# Substitutions at a Nanobody Interface with the DjlA N-Terminal Domain

The target is the N-terminal domain-containing protein of the co-chaperone DjlA from Alphaproteobacteria, and the binder is a nanobody.

Target sequence: MPSPVQDALIELMIVAASSDTTMTERELARIESLVGRLPVFEDFDMHRIAEVANACADKINGNGGFEEVVEAAIAAVPQKLQDTAYSLAVEVIASDLHTSQEELRFLEFMRDHLRLDRLTTAAIETAARARHRRLPDTLTQG

Starting nanobody sequence: DVQLQASGGGSVQAGGSLRLSCVASQNIFSLYAMGWYRQVPGSQRERVALIGVDRIAYAGSVEGRFTISRDNAKNSIYLQMNNLKPEDSAVYYCRAFTTNSYWGQGTQVTVSS

Structure prediction before any mutation:
Amino acid sequence: MPSPVQDALIELMIVAASSDTTMTERELARIESLVGRLPVFEDFDMHRIAEVANACADKINGNGGFEEVVEAAIAAVPQKLQDTAYSLAVEVIASDLHTSQEELRFLEFMRDHLRLDRLTTAAIETAARARHRRLPDTLTQG
Amino acid sequence: DVQLQASGGGSVQAGGSLRLSCVASQNIFSLYAMGWYRQVPGSQRERVALIGVDRIAYAGSVEGRFTISRDNAKNSIYLQMNNLKPEDSAVYYCRAFTTNSYWGQGTQVTVSS
């Protein structure tokens, strides 16, 4: 029996990675990297990631669109893992060189539906920004 | 395979109440999100209620009148519909949000003026 929480977390990452367009093989590979490393996905069968992604796409293309799928995925996440869910979405979005308006709106949608205080979401965002900085060209500054 | 069976539809006057039930063939309700949807001929299905692990949500048009609930021991969800209006007339479906999505067969609700 699949783990509905692990599947829901993966679905949220899939939507985060493709909030403005379709899901690509490159975006799937990135999600595979996260699933392979993080403790919340311990014992998850990596071969099932493609299954989850395809099922997610089918649900989005069916009745209700991506907002319905995202709300249902959030509803499947217990309260104690809602910071994990937000952190994963932020991690996927923060790894891009440019954050699009669609990605920002997706994060706002998540915040509206999760039960997280603003200190927690700000800390998650700040930590992700810190991890994804490039070395500045201005290392000659100073 | 998950099979869902919805029941409890019928005809009532405006202002009346009905209670819908949805039974799953497998023990999935404690871990999954479930929803009630309705459809008027010629339109897409709309979600009227969602129940998850720690969250319940309603469409604005039914909030305060409809209540979704779950009985994990019976593999069932319910929709209590109070103060029914003619615009609530539709075929009602339940849906399970596993990795895939499963739909029950519909149950007709008809609200007369």
């Amino acid at each position: 029996m699949p783990s509905p929480v692990q599947d829901a977390l993966i679905e949220l990452m899939i939507v985060a990675a493709s909030s403005d367009t379709t899901m690509t093989e490159r975006e799937l590979a990135r999600i595979e990297s996260l699933v392979g490393r993080l403790p919340v996905f311990e014992d998850f069968d990596m071969h099932r990631i493609a299954e989850v992604a395809n099922a997610c796409a089918d649900k989005i293309n069916g009745n209700g669109g991506f907002e319905e799928v995202v709300e249902a995925a959030i509803a499947a996440v217990p309260q104690k893992l809602q910071d994990t869910a937000y952190s994963l979405a932020v991690e996927v979005i923060a790894s891009d060189l440019h954050t699009s308006q669609e990605e920002l709106r997706f994060l706002e949608f998540m915040r509206d539906h999760l039960r997280l205080d603003r200190l927690t979401t700000a800390a998650i965002e700040t930590a992700a920004r810190a991890r994804h900085r490039r070395l500045p060209d201005t290392l000659t500054q100073g | 395979d998950v099979q869902l069976q919805a029941s409890g539809g019928g005809s009532v006057q405006a202002g009346g109440s009905l209670r819908l039930s949805c039974v799953a063939s497998q023990n999935i309700f404690s871990l999954y999100a479930m929803g009630w949807y309705r459809q008027v001929p010629g339109s897409q299905r709309e979600r009227v209620a969602l129940i998850g692990v720690d969250r319940i949500a309603y469409a604005g048009s039914v909030e305060g009148r409809f209540t979704i609930s779950r009985d994990n021991a019976k593999n069932s969800i319910y929709l209590q519909m109070n103060n029914l209006k003619p615009e609530d007339s539709a075929v009602y479906y339940c849906r399970a949000f596993t990795t895939n999505s499963y739909w029950g067969q519909g149950t007709q609700v008809t609200v007369s003026s």

Every structure and every effect described here is computed, the effects coming from the interface score of a structure prediction model, and none has been confirmed by experiment. Residues are numbered sequentially along each chain, not by an antibody scheme.

## CDR3 and the neighbouring loops

The first step takes the starting design as its template and makes one substitution in CDR3, T99V. Compared with the template, T99V is predicted to enhance affinity for the target. The binder's Thr99 hydrogen-bonds to the target's Asp7 and rests on its Val52, while its backbone hydrogen-bonds to Lys59. Val99 keeps the backbone bond and both neighbours, but touches Asp7 without a hydrogen bond. A plausible reason for the gain is that a nonpolar side chain suits Val52 better than a hydroxyl does. The variant becomes the template.

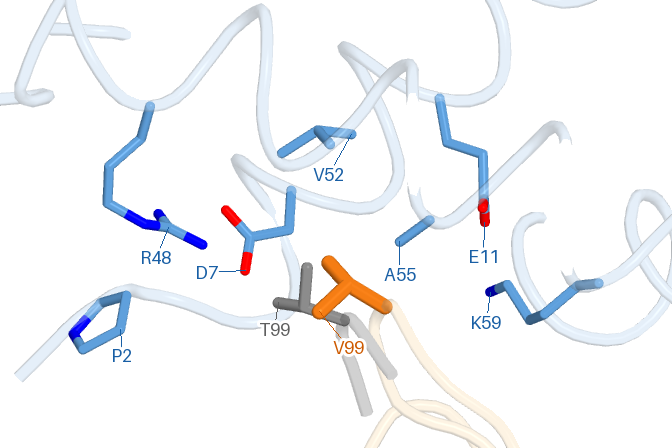
Close-up of T99V, with the old side chain in gray, the new one in orange and target residues including Asp7, Val52 and Lys59 in blue. Each close-up shows one of several predicted models, with close polar atoms joined by dashes; the text follows the consensus of the predictions, so the two can differ.

The next step pairs two CDR2 substitutions, L50A + D54A. Their predicted effect on binding, judged against the template, is a large reduction, and the template stands. The binder's Leu50 lies against the target's Glu71. Asp54 makes a side-chain hydrogen bond to the backbone of Gln79, and its own backbone bonds to Arg115. The model finds no reliable pose for the variant, so its new contacts cannot be read. Alanine's small, nonpolar side chain cannot replace the hydrogen bond from Asp54, which may contribute to the loss, but the pair does not show which substitution matters more.

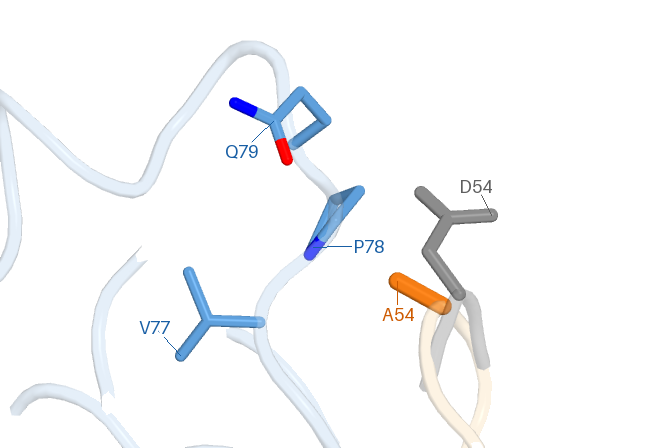
Close-up of D54A, laid onto the earlier design's pose, with Val77, Pro78 and Gln79 of the target.

In CDR1, the substitutions are L31F + A33I. In this variant the binder's predicted hold on the target is far weaker, and the template is kept. The binder's Leu31 only grazes the target's Pro4, and Ala33 has equally slight contact with Ala72 and Ala75. Both replacements are larger, and one or both may be too bulky for the space available. That remains an inference, because the variant has no dependable pose.

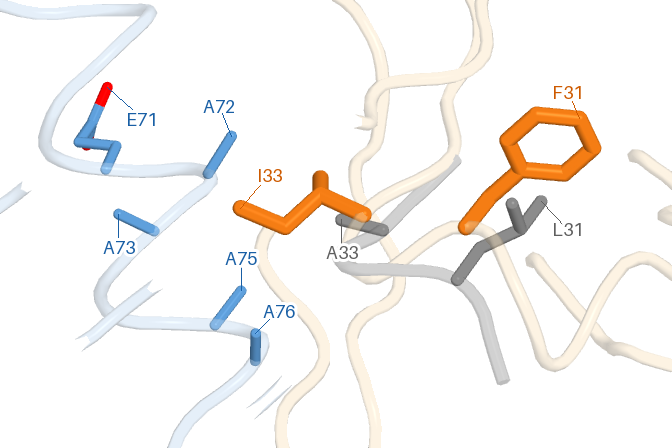
Close-up of A33I and L31F, laid onto the earlier design's pose, with target residues including Glu71, Ala72 and Ala75.

## CDR2 and CDR3 beside Glu71 and Glu51

This step joins a CDR2 substitution to one in CDR3, A57K + N100Y. For binding to the target, the pair is predicted to be beneficial. The binder's Ala57 has no steady contact with the target, whereas Lys57 forms a salt bridge with Glu71 and a hydrogen bond to His113. Asn100 makes only light contact with Ala55 and Lys59, whereas Tyr100 hydrogen-bonds to Glu51 and lies against both Glu51 and Ala55. The binder's Trp103 also gains contact with Asn63. New partners for two acidic target residues probably help, though the gain cannot be divided between the substitutions. The double variant is the new template.

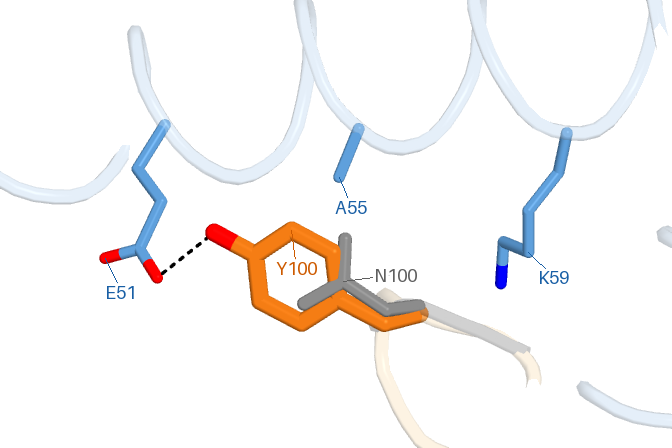
Close-up of N100Y, with Glu51, Ala55 and Lys59 of the target.

Position 99 is then revisited with V99M. Predicted engagement of the target by this variant wanes sharply, so the template is retained. The binder's Val99 touches the target's Asp7, Val52 and Ala55. Met99 reaches Glu51 and Val52 instead, keeping only the backbone bond to Lys59 unchanged. Elsewhere, the binder's Tyr32 loses its contact with Asp7 and its hydrogen bonds to the backbones of Asp7 and Ala8. The longer methionine is likely a poorer fit here than the compact valine.

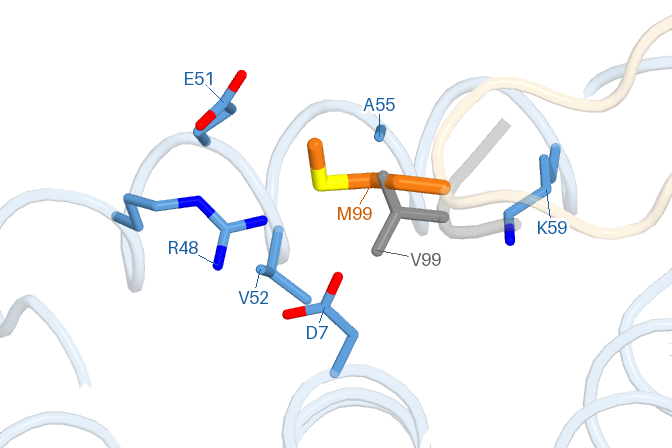
Close-up of V99M, with target residues including Asp7, Glu51, Val52 and Ala55.

In CDR1, the substitution is Y32W. Compared with the template, it is predicted to preserve affinity for the target, and the template does not change. The binder's Tyr32 contacts Pro4, Asp7, Ala8, Ala72, Ala73 and Ala76, and hydrogen-bonds to Glu11 and to the backbones of Asp7 and Ala8. Trp32 gives up those hydrogen bonds and the contact with Ala72, but gains one to the backbone of Pro4 and rests on Glu11. Another large aromatic ring seems able to cover much of the same surface.

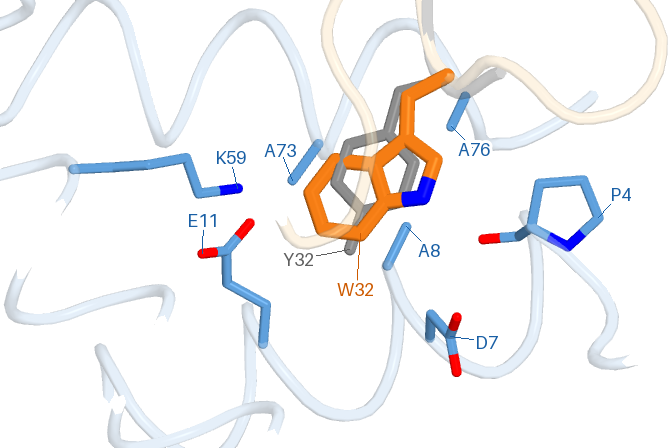
Close-up of Y32W, with target residues including Pro4, Asp7, Ala8 and Glu11.

The following step returns to CDR3 with Y100D. Its predicted effect on binding, judged against the template, is a large reduction, and the variant is not carried forward. The binder's Tyr100 hydrogen-bonds to the target's Glu51 and lies against Glu51 and Ala55. Asp100 instead places a negative charge close to Glu51, and repulsion between the two is the likely cause. Tyr32 also loses its contacts with Asp7 and the backbone of Ala8.

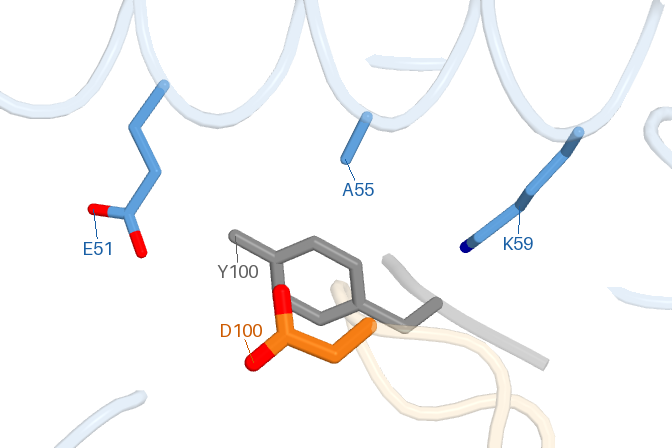
Close-up of Y100D, with Glu51, Ala55 and Lys59 of the target.

In CDR2, position 54 is tested alone with D54L. In this variant the binder's predicted hold on the target is far weaker, and the template stays in place. The side chain of the binder's Asp54 hydrogen-bonds to the backbone of the target's Gln79. Leucine is nonpolar and cannot make that bond, which probably accounts for at least part of the loss, although the variant yields no trustworthy pose.

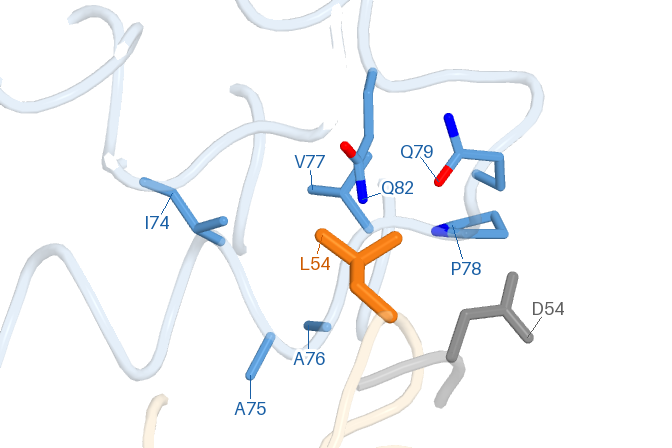
Close-up of D54L, laid onto the earlier design's pose, with target residues including Val77, Pro78 and Gln79.

Both positions changed in the previous template are now altered together, as K57H + Y100I. For binding to the target, the pair is predicted to be strongly harmful, and the template remains. The binder's Lys57 pairs with the target's Glu71 and hydrogen-bonds to His113, while Tyr100 contacts Glu51 and Ala55. Histidine is usually less positively charged than lysine, and isoleucine has no hydroxyl, so both may serve the acidic partners less well. The model gives no clear pose, and the two effects cannot be separated.

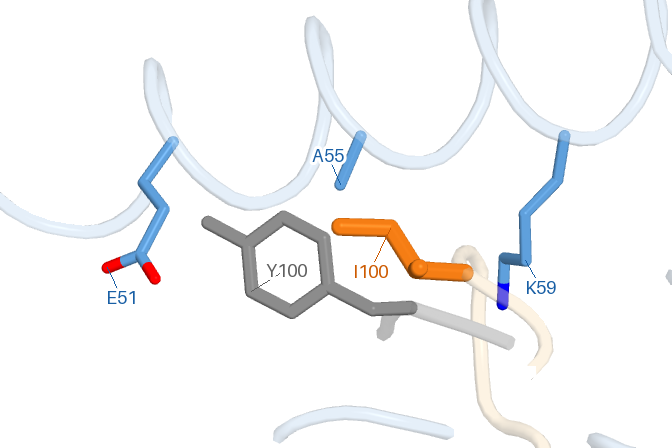
Close-up of Y100I, laid onto the earlier design's pose, with Glu51, Ala55 and Lys59 of the target.

## Tyr32 and its surroundings

This step combines CDR1 and CDR3 in Y32L + V99N. Predicted engagement of the target by the variant falls away steeply, leaving the template as it was. The binder's Tyr32 is the broad contact described above, and Val99 sits against Asp7, Val52 and Ala55. Leucine lacks both the ring and the hydroxyl, and asparagine puts a polar group beside Val52. Either could weaken the interface, but no firm pose emerges to show how.

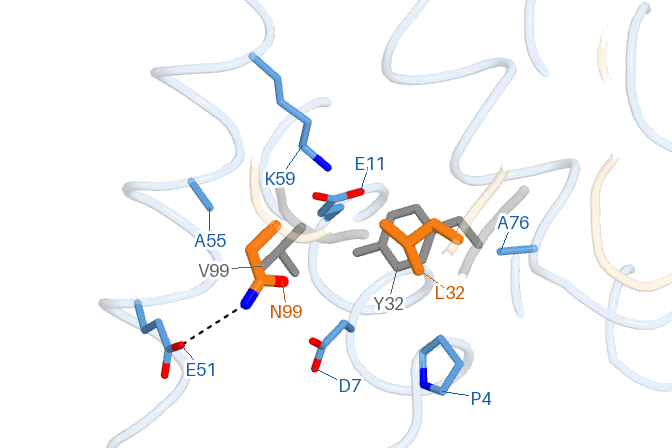
Close-up of Y32L and V99N, with target residues including Pro4, Asp7, Glu11 and Val99's neighbour Ala55.

Next, CDR1 and CDR2 change together in Y32V + L50F. Compared with the template, the pair is predicted to reduce affinity for the target greatly, and it is set aside. Of the many neighbours of the binder's Tyr32, Val32 keeps only Pro4. Phe50 gains Ala72 and Ala75, where Leu50 has only faint contact with Glu71 and Ala75, and Asp54 gains a salt bridge with Arg115. Contacts from Tyr37 to Glu68, Val53 to Pro78 and Val99 to Ala55 disappear. The small valine probably leaves much of the Tyr32 surface uncovered, though L50F may also contribute.

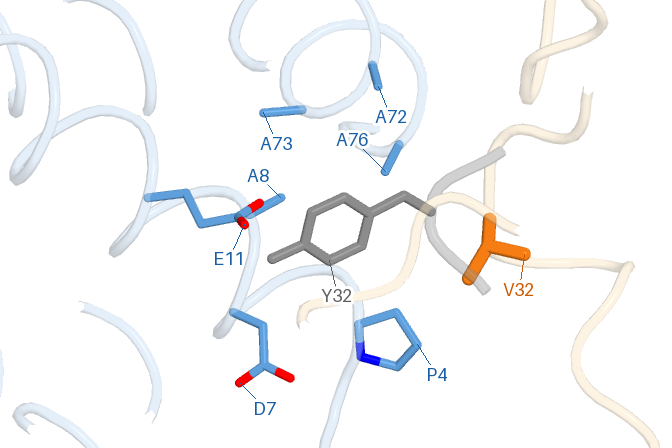
Close-up of Y32V, with target residues including Pro4, Asp7, Ala8 and Glu11.

CDR2 and CDR3 are paired in L50A + S101T. The predicted effect on binding, judged against the template, is a large reduction, so the template is unchanged. The binder's Leu50 has only marginal contact with the target's Glu71 and Ala75, and Ser101 rests on Lys59. These modest contacts do not explain so large a loss, and the variant has no well-defined pose to clarify it.

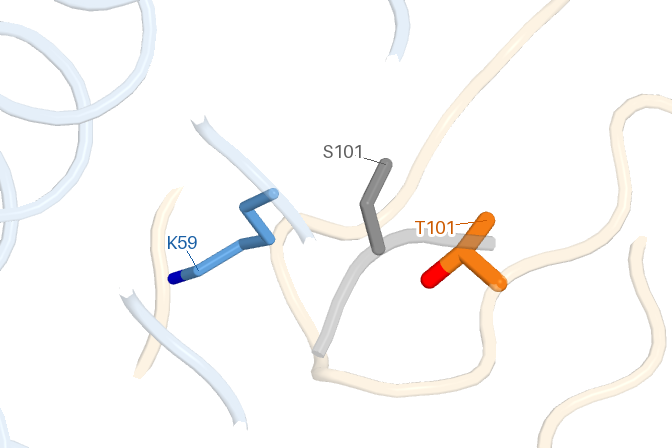
Close-up of S101T, laid onto the earlier design's pose, with Lys59 of the target.

Position 32 is then changed alone, with Y32P. In this variant the binder's predicted hold on the target is weaker, and the template is kept. Pro32 retains contact with the target's Pro4 and Ala76 but makes none of Tyr32's hydrogen bonds. The binder gains contacts from Ala33 to Ala76, Leu50 to Ala75 and Asp54 to Gln79, and loses those from Phe97 to Glu68, Val99 to Ala55 and Ser101 to Lys59. The missing aromatic ring and hydroxyl are the likeliest reason.

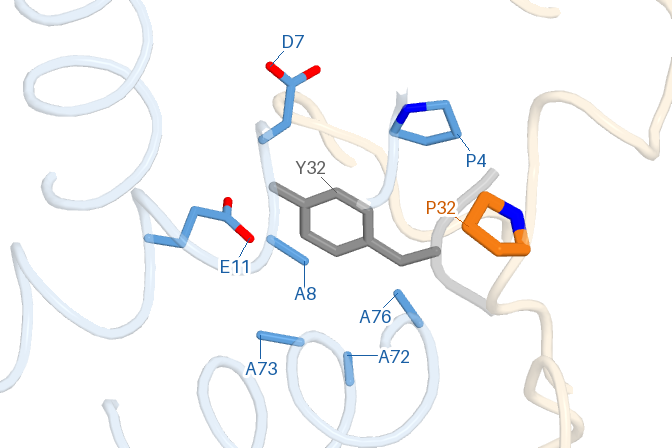
Close-up of Y32P, with target residues including Pro4, Asp7, Ala8 and Glu11.

Positions 32 and 50 change together once more in Y32L + L50P. For binding to the target, the pair is predicted to be severely harmful, and the template persists. Leucine cannot reproduce the hydrogen bonds of the binder's Tyr32 to Glu11 and the backbones of Asp7 and Ala8, which may explain part of the loss. The share due to L50P is unknown, as the model offers no secure pose.

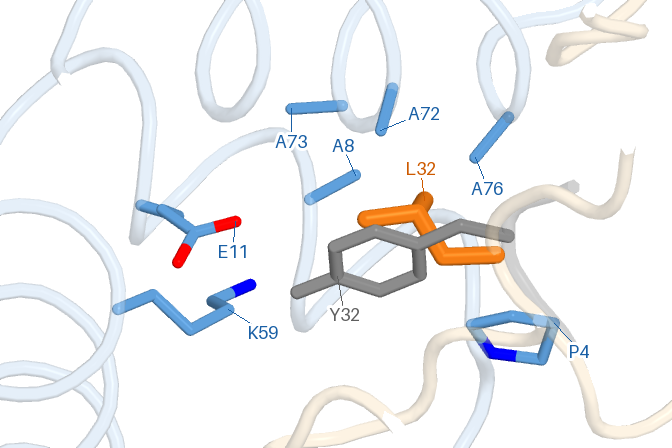
Close-up of Y32L, laid onto the earlier design's pose, with target residues including Pro4, Ala8, Glu11 and Ala72.

Two CDR1 residues are replaced in S30N + Y32K. Predicted engagement of the target by this variant drops markedly, and the template is again retained. The binder's Ser30 makes only slight contact with the target's Pro4, whereas Tyr32 contacts a broad patch. Lysine's positive charge might seem suited to nearby Asp7 and Glu11, but it lacks the aromatic ring that covers the alanines, a probable weakness. The pose is too uncertain to test this, and S30N may also play a part.

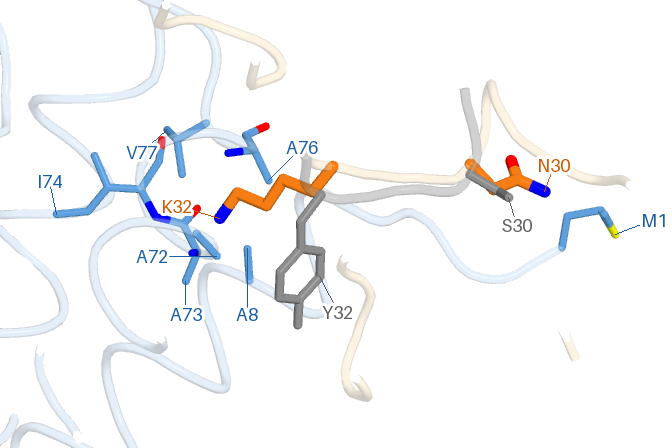
Close-up of Y32K and S30N, laid onto the earlier design's pose, with target residues including Ala8, Ala72, Ala73 and Ala76.

## The outer contacts of the three loops

In CDR2, the substitution is R55H. Compared with the template, it is predicted to preserve affinity for the target, and the template is not replaced. The binder's Arg55 touches Ala75 and His113 and hydrogen-bonds to the backbone of His113, but also lies near the like-charged Arg115. His55 keeps only Ala75. Reduced repulsion from Arg115 may offset the lost contacts.

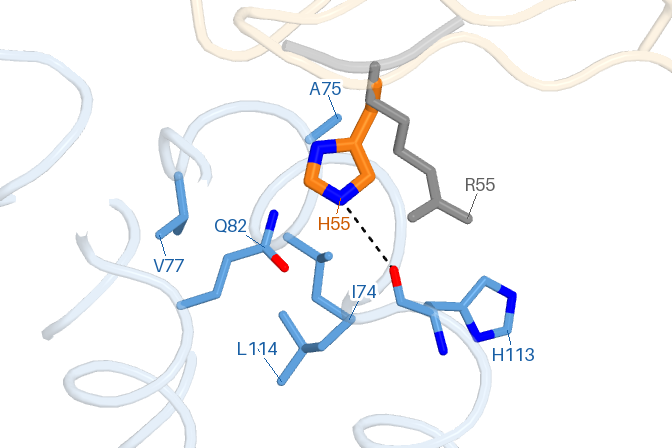
Close-up of R55H, with target residues including Ala75, His113 and Leu114.

CDR1 and CDR3 are then combined in F29S + T98S. The predicted effect on binding, judged against the template, is an improvement, and the pair enters the template. The binder's Ser29 has the same slight contact with the target's Pro4 as Phe29, and Ser98 keeps the backbone hydrogen bond to Lys59. Tyr32 gains contact with Glu11 but loses its bond to the backbone of Ala8, while Val99 loses Ala55 and Trp103 loses Asn63. The contacts do not explain the gain, nor which substitution supplies it.

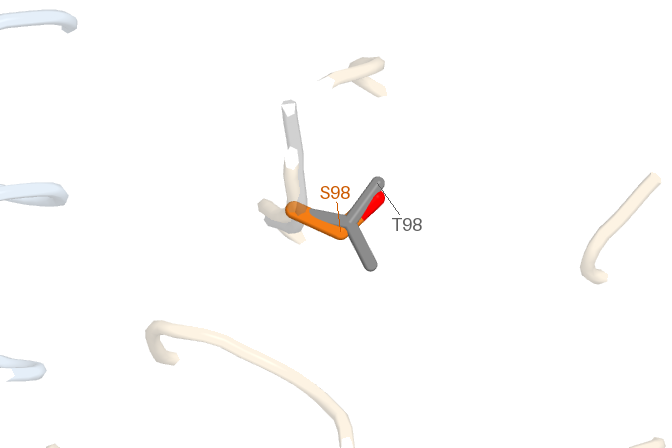
Close-up of T98S, with no target residue close enough to be drawn.

Two adjacent CDR1 positions are altered in L31F + Y32L. In this variant the binder's predicted hold on the target is far weaker, and the template stands. Neither Phe31 nor Leu32 keeps steady contact with the target, so the entire Tyr32 patch is lost, and Arg55 no longer touches His113. Leucine's lack of an aromatic ring and hydroxyl is a likely factor, but L31F cannot be excluded.

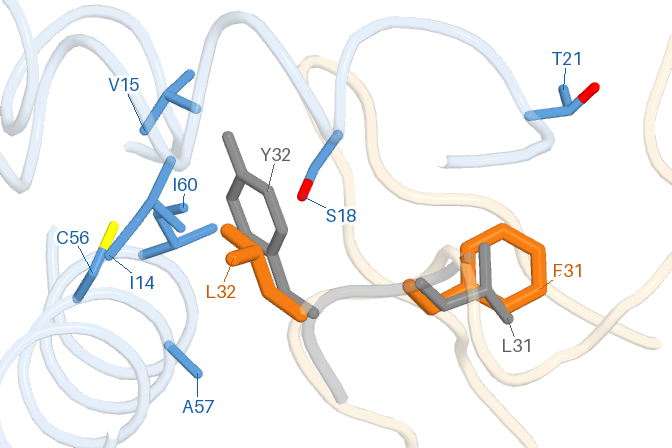
Close-up of Y32L and L31F, with the old binder laid onto the new pose and target residues including Ile14, Val15 and Ile60.

The best design overall therefore carries F29S, A57K, T98S, T99V and N100Y. It is predicted to bind far better than the starting design, through an interface the model places with confidence.

Final nanobody sequence: DVQLQASGGGSVQAGGSLRLSCVASQNISSLYAMGWYRQVPGSQRERVALIGVDRIKYAGSVEGRFTISRDNAKNSIYLQMNNLKPEDSAVYYCRAFSVYSYWGQGTQVTVSS

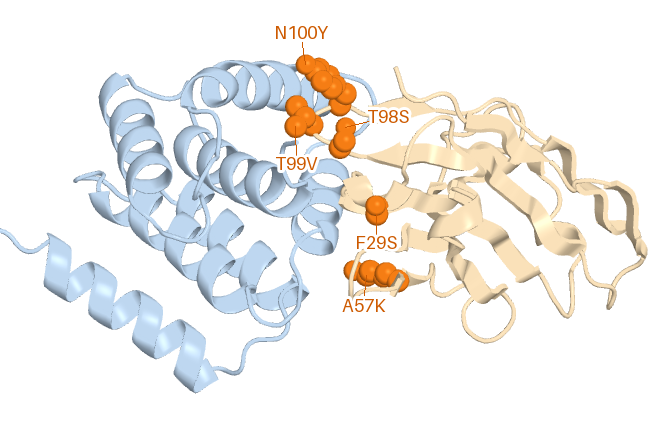
The whole final complex, with the target in pale blue, the binder in pale orange and the side chains that differ from the start as orange spheres.

## What this DjlA domain wants from a binder

The predictions favor a large aromatic side chain at binder position 32, against Pro4, Asp7, Ala8, Glu11 and the alanines at 72, 73 and 76. Tyrosine and tryptophan score alike there, and proline alone is worse. Valine, leucine and lysine appear only in failing pairs, so the evidence against them is less direct.

At position 99, compact, nonpolar valine is favored beside Val52. Threonine is weaker and methionine much weaker, while asparagine fails in a pair. Position 54 calls for aspartate, whose side chain bonds to the backbone of Gln79; leucine alone is costly, and alanine fails in company.

The target's acidic residues favor complementary partners. Lys57 faces Glu71 and Tyr100 faces Glu51, although their gain was shared. An acid at position 100 is best avoided. Arg47 and Arg95 form salt bridges with Glu71 and Glu68 in the final model, but neither was varied.

Position 55 tolerates histidine. Serines at 29 and 98 are favored together, for reasons the contacts leave open. Leu50 merits caution: every variant that changed it scored far worse, but always alongside another substitution. The same doubt applies to enlarging Leu31 or Ala33.